# Reworking a minibinder against FK506-binding protein 1B

The target is fungal FK506-binding protein 1B.

Target sequence: MGLEKQTLRMGNGKDHPQPGDPVELNYTGYLYDESNPDHHKGKEFDSSKRRGPLKATIGAGDVIRGWDEGVRQMSLGEKAILTMSGEYAYGEKGFPGLIPPNASLVFEVELLKIKDHGLD

Starting binder sequence: MEEELKKLFDKFKKMAGDDEELHRKLDEIEENYIETGDEEKMQEMMAEVIKETDKLSTVLVVTKMQNFLDQ

All structures and binding outcomes here are computed predictions, not measurements.

## Trial 1

The substitutions are E40->R + K51->R + L56->Q. In binder helix 3, E40 rests on target P96 and K51 hydrogen-bonds to the backbone of target G97. In the following loop, the L56 backbone bonds to target R51.

A note on this trio: predicted binding goes down, so the starting design remains the baseline. Both arginines keep the old contacts, but Q56 only grazes target R51. The lost loop hydrogen bond may explain the decline.

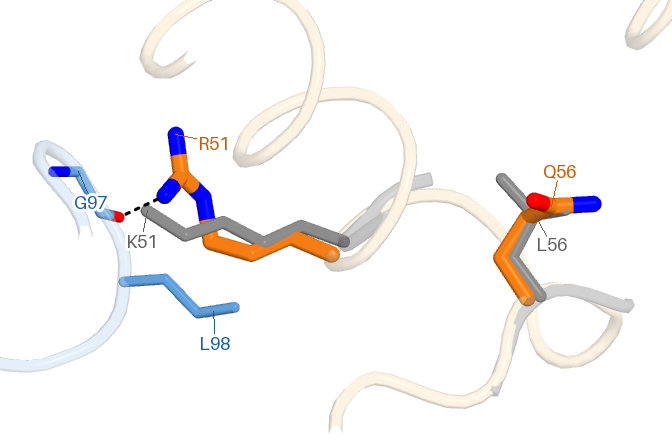
K51->R and L56->Q with target G97 and L98, showing old side chains in gray, new ones in orange and target residues in blue. These views use one predicted model apiece and draw its polar contacts as dashes; the discussion ignores those that don't recur across predictions.

## Trial 2

In D54->A + L60->F + N67->D, the loop residue D54 starts out salt-bridged to target R50. In helix 4, L60 lies against target L54 and N67 bonds to the backbone of target G61.

The thing to know about this set is that it greatly weakens the predicted interaction. No reliable bound arrangement emerges, so contacts cannot explain why. Removing a salt bridge, crowding position 60 and placing an acid near target D62 are all plausible costs.

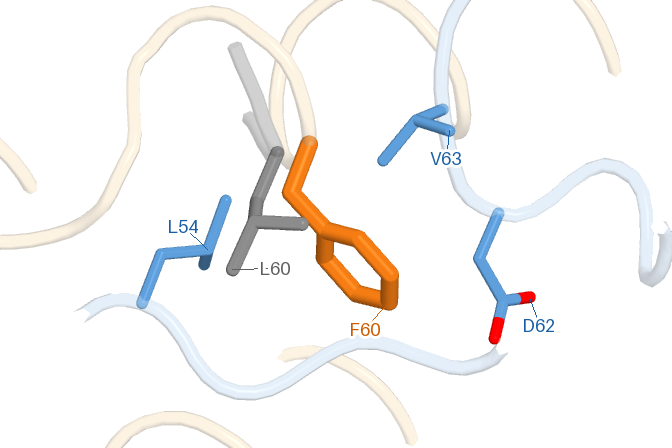
L60->F with target L54, D62 and V63.

## Trial 3

Next comes K51->H + T58->W + D70->Y. K51 bonds to target G97. In helix 4, T58 touches target F45, D46 and L98 and bonds to D46 through its own backbone, while D70 pairs with target K93.

Swapping these in is expected to leave a weaker binder. W58 reaches target I99 but loses the backbone bond, and H51 and Y70 merely lean on target L98 and K93, respectively. The added packing apparently fails to repay the lost polar interactions.

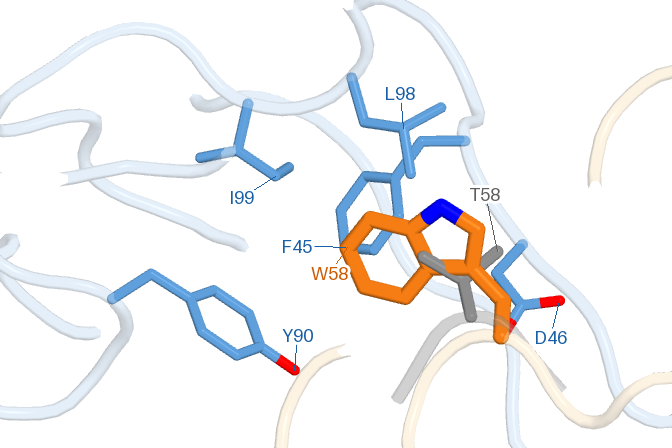
T58->W with target F45, D46, Y90, L98 and I99.

## Trial 4

A47->W + K51->M + T58->I enlarges a helix 3 alanine lying against target F95 and G97. It also replaces K51, bonded to target G97, and T58, which meets target F45, D46 and L98.

Following these substitutions, the modelled complex shows impaired binding. I58 keeps the threonine's contacts and W47 adds target L98, but M51 has no lasting partner and binder E40, Q43 and E44 all leave target P96. The bulky tryptophan may prop helix 3 away from that target loop.

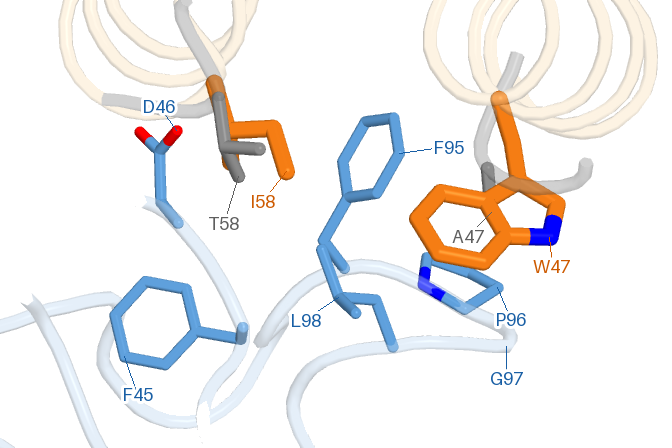
T58->I and A47->W with target F45, D46 and F95 through L98.

## Trial 5

Here E40->R + K55->L + Q66->I is examined. E40 touches target P96, loop residue K55 brushes target R51, and Q66 in helix 4 bonds to the backbone of target G94.

Predicted binding is essentially unaffected, and the baseline stays. R40 and L55 behave like their predecessors, while I66 exchanges the hydrogen bond for packing against target Y90 and F95, possibly an even trade.

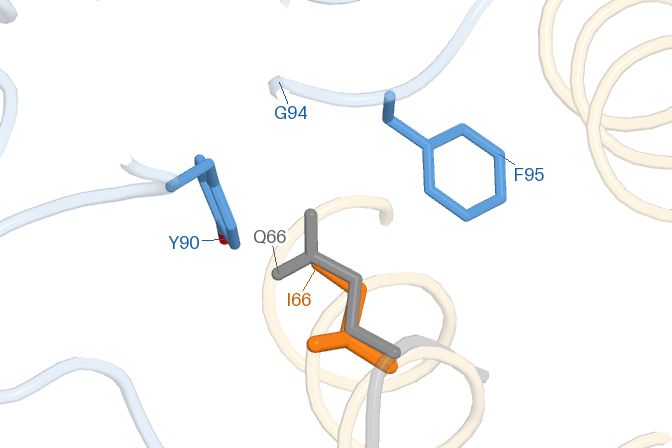
Q66->I with target Y90, G94 and F95.

## Trial 6

L56->W + V59->K + Q66->W replaces the residues bonded to target R51 and G94, along with V59 in helix 4, which nestles among target Y27, V63 and W67.

This variant loses much of its predicted affinity and cannot be placed on the target with confidence. The likeliest cause is K59, since burying a charge in a hydrophobic pocket is costly, though either tryptophan could contribute.

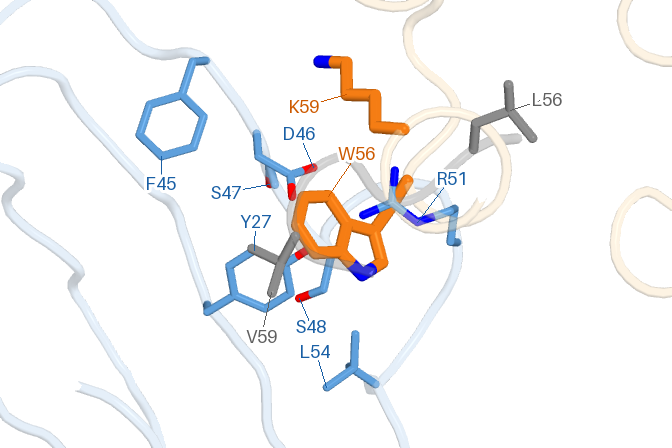
V59->K and L56->W laid onto the baseline's pose, with target Y27, F45, D46, R51 and L54.

## Trial 7

D54->N + K55->D + L56->A rewrites the binder loop. D54 forms a salt bridge with target R50, K55 skims target R51, and the L56 backbone bonds to that same arginine.

A note on this loop: computed binding goes down. N54 still touches target R50 but without the charge pairing, and A56 lacks the backbone bond. D55 remains at the fringe, so moving the acid one position along does not seem to compensate.

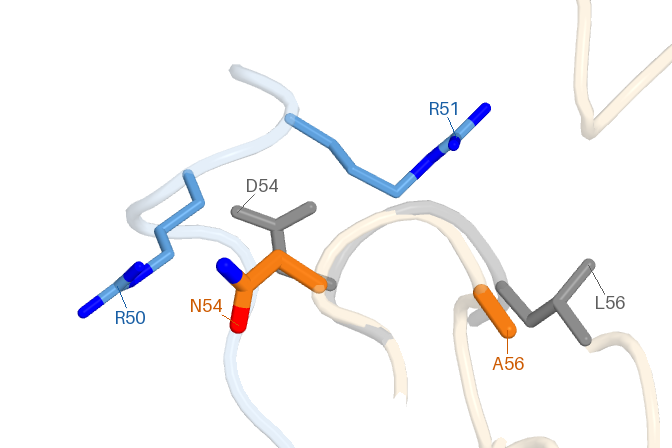
D54->N and L56->A with target R50 and R51.

## Trial 8

K51->M + T58->D + Q66->L replaces the side chains bonded to target G97 and G94, plus the threonine beside target F45, D46 and L98.

The thing to know about this combination is that it weakens the modelled interaction. M51 settles on target L98, and L66 on target Y90 and F95. D58 keeps its backbone bond but loses target F45 and L98, and its charge sits near target D46. Repulsion and lost hydrophobic contact probably both matter.

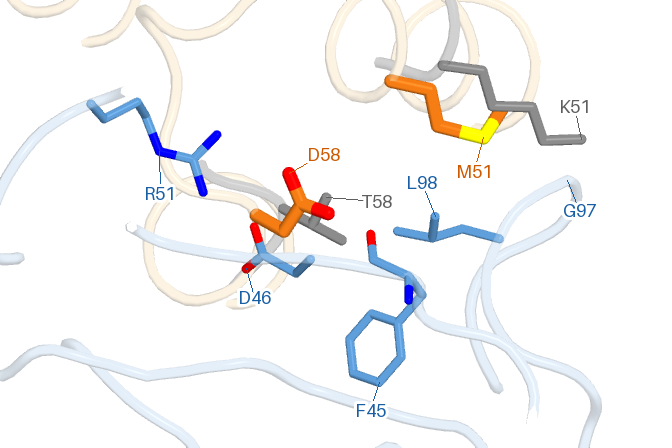
T58->D and K51->M with target F45, D46, G97 and L98.

## Trial 9

S57->P + T58->D + L60->P alters the junction of the loop and helix 4. S57 hydrogen-bonds to target Y27, T58 meets target F45, D46 and L98, and L60 covers target L54.

Swapping these in is predicted to leave a far weaker binder, with no dependable bound structure to inspect. Proline cannot make the serine's hydrogen bond and may distort the start of the helix, while D58 again risks repelling target D46.

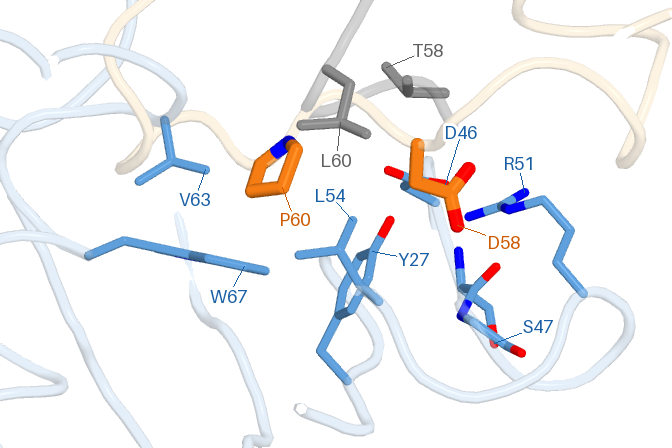
T58->D and L60->P laid onto the baseline's pose, with target Y27, D46, L54, V63 and W67.

## Trial 10

S57->D + T58->V + V62->Y involves the same region. S57 bonds to target Y27, T58 lies against target F45, D46 and L98, and V62, a helical turn further on, touches target Y90 and F95.

Following these substitutions, the complex shows greatly improved predicted binding, and this design becomes the baseline. D57 keeps the bond to target Y27 and forms a salt bridge with target R51, despite the like charge of nearby target D46. V58 retains the threonine's contacts and adds target Y90 and F95. Y62 reaches target I64 and hydrogen-bonds to the backbone of target Y90.

Binder L56 and V59 lose their backbone bonds to the target, but fuller hydrophobic packing and the new polar pairings appear to outweigh that. No single substitution can be given the credit.

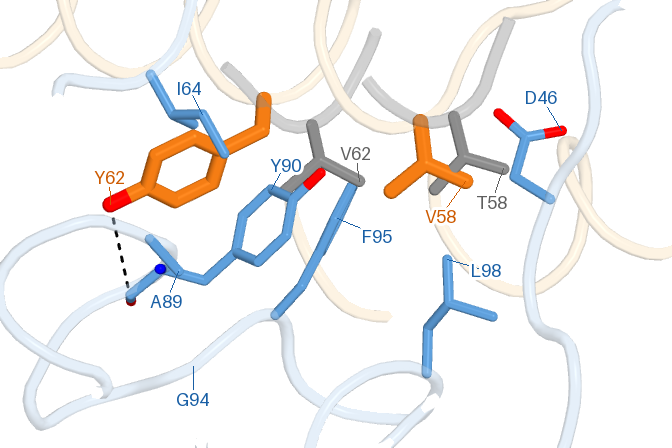
T58->V and V62->Y with target D46, I64, Y90, F95 and L98.

## Trial 11

In I34->L + L60->I + T63->V, helix 2 residue I34 has no regular target contact. In helix 4, L60 rests on target L54, and T63 on target D62 and V63.

Here predicted binding is sharply diminished. L34 stays off the interface, I60 still meets target L54, and binder V63 adds target I64. However, binder V59 shifts from target V63 to F107, and N67 loses its bond to target G61. Isoleucine branches close to the backbone and may reseat the helix, although the contacts only partly explain so large a drop.

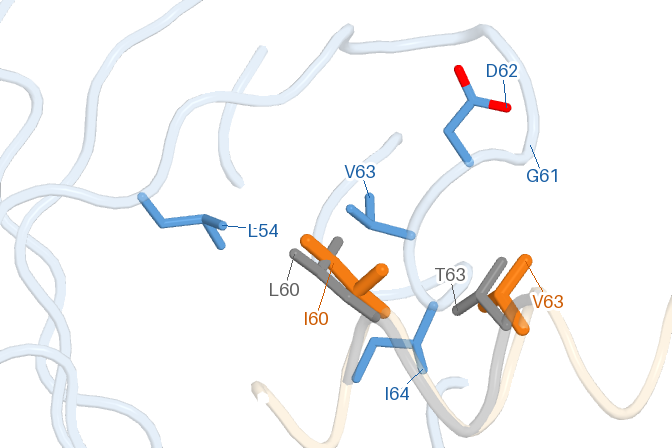
T63->V and L60->I with target L54 and G61 through I64.

## Trial 12

The substitutions are L56->F + T63->V + N67->K. In the baseline, L56 only brushes target D46 and R51, T63 touches target D62 and V63, and N67 bonds to the backbone of target G61.

This variant gains predicted affinity and becomes the baseline. F56 restores the backbone bond to target R51, and binder V63 again reaches target I64. K67 keeps the bond to target G61 and adds a salt bridge with target D62, a plausible source of the gain. Since T63->V also appears in trial 11, the loss there probably depends on its companions.

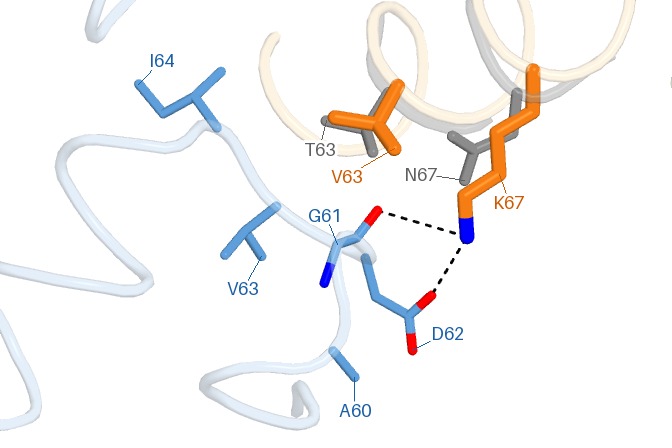
T63->V and N67->K with target A60 through I64.

## Trial 13

K51->Y + L60->F + V63->Y introduces aromatic rings. K51 engages target G97 and L98, L60 covers target L54, and binder V63 fits against target D62, V63 and I64.

A note on these rings: predicted binding falls steeply. Y51 has no stable contact and F60 leaves target L54. Y63 adds target G61, but binder V59 loses target V63 and I64. The larger side chains may keep helix 4 from seating closely in the pocket.

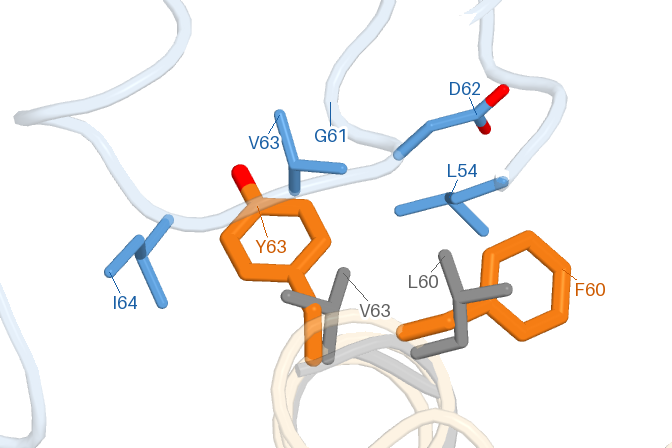
V63->Y and L60->F with target L54 and G61 through I64.

## Trial 14

Next is D54->N + M65->R + K67->F. D54 now touches target R50 and forms a salt bridge with target R51. In helix 4, M65 grazes target F95, and K67 holds target G61 and D62.

The thing to know about this set is that it severely weakens the computed interaction. N54 manages only a hydrogen bond to target R51, and neither R65 nor F67 holds a contact. Losing salt bridges on both sides of the site is the likely reason.

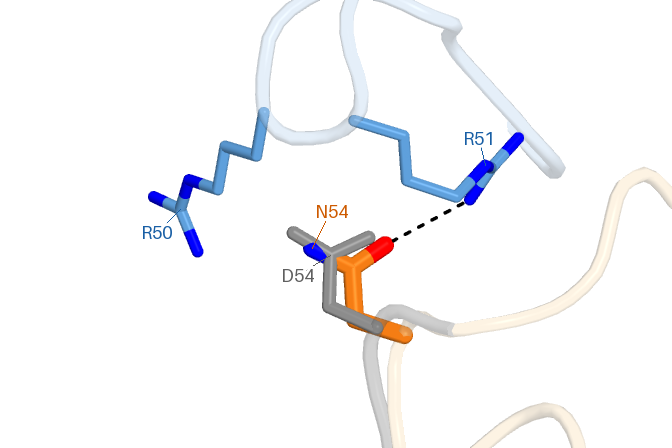
D54->N with target R50 and R51.

## Trial 15

A47->L + I50->M + V58->A redistributes hydrophobic bulk. In helix 3, A47 touches target G97 and I50 touches target F95 and L98. V58 sits among target F45, D46, Y90, F95 and L98.

Swapping these in is expected to leave a much weaker binder. A58 retains only target D46, and M50 loses target L98. L47 still meets target G97, but binder E40 and E44 leave target P96. A gap at 58 and crowding at 47 would account for this pattern.

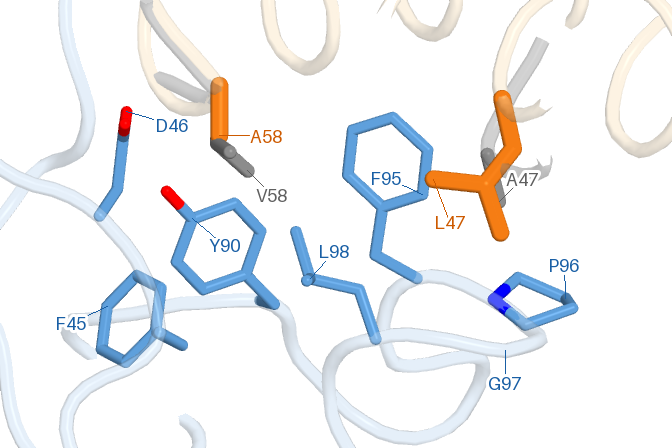
V58->A and A47->L with target F45, D46, Y90 and F95 through L98.

## Trial 16

E40->W + Q43->L + D54->Q changes two helix 3 residues lying on target P96, with Q43 also touching target F95, and the loop acid paired with target R51.

Following these substitutions, the modelled complex shows impaired binding. W40 and L43 find no new partners, and Q54 offers only a backbone bond to target R51. Losing the negative charge near the target arginines may be responsible, even though binder E39 gains a salt bridge with target K93.

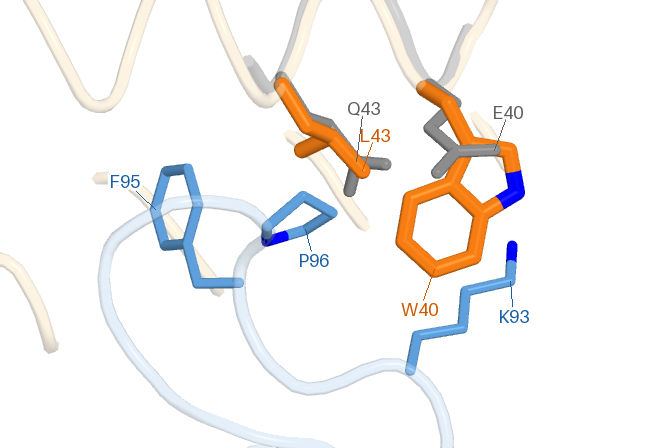
Q43->L and E40->W with target K93, F95 and P96.

## Trial 17

Here E39->D + E52->L + L69->I is examined. E39 and E52 lie in helix 3 and L69 in helix 4, and none consistently touches the target.

Predicted binding is enhanced, and the substitutions are carried forward. The new residues also stay off the target. Binder D57 regains packing against target R51, while D54 trades its salt bridge with that arginine for a backbone bond. These shifts do not clearly explain the gain, which may arise indirectly through the binder's fold.

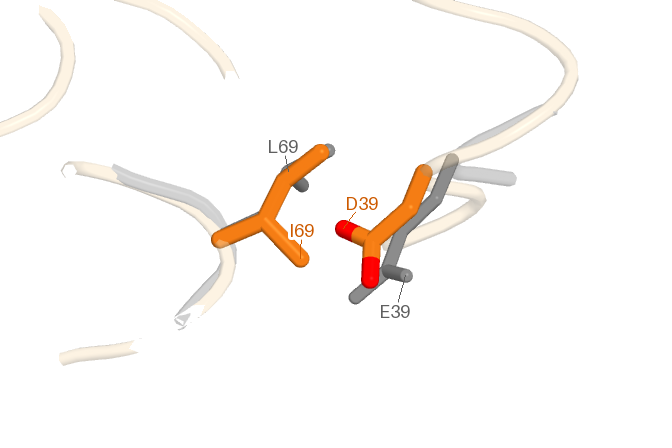
E39->D and L69->I, with no target residue near enough to be drawn.

## The resulting design

The best design comes from trial 17 and also carries the substitutions of trials 10 and 12. It is predicted to bind far better than the start, with a confidently modelled interface.

Final binder sequence: MEEELKKLFDKFKKMAGDDEELHRKLDEIEENYIETGDDEKMQEMMAEVIKLTDKFDVVLVYVKMQKFIDQ

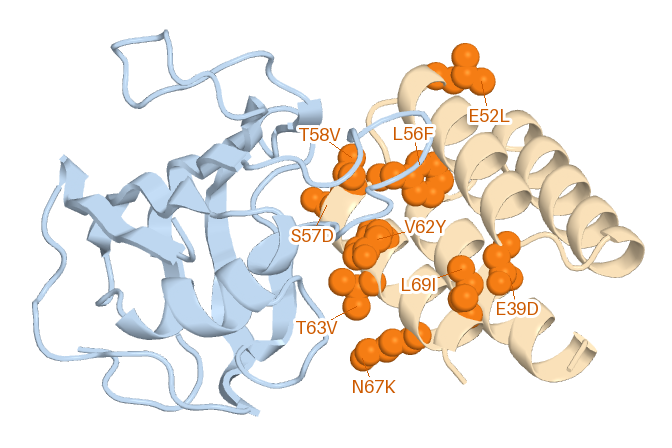
The whole final complex, with the target in pale blue, the binder in pale orange and side chains that differ from the start as orange spheres.

## What this target wants from a binder

Because substitutions come in groups, preferences at single positions are inferences. The predictions favor a closely fitted hydrophobic face on binder helix 4. Valines at 58, 59 and 63 meet a surface formed by target F45, V63, I64, W67, Y90, F95 and L98. Leucine at 60 covers target L54, and tyrosine at 62 both packs against target Y90 and bonds to its backbone.

Around this core, they favor complementary charges: aspartates at binder 54 and 57 near target R50 and R51, and lysine at 67 beside target D62. Along helix 3, they favor a small residue at 47, isoleucine at 50 and lysine at 51 against the target loop from F95 to L98.

The predictions argue against a charge at binder 59, an acidic, tiny or very large residue at 58, and extra bulk at 47 or an aromatic ring at 63. Designs that replace L60, put prolines around the start of helix 4 or remove the charge at 54 or 67 also fare worse in the models.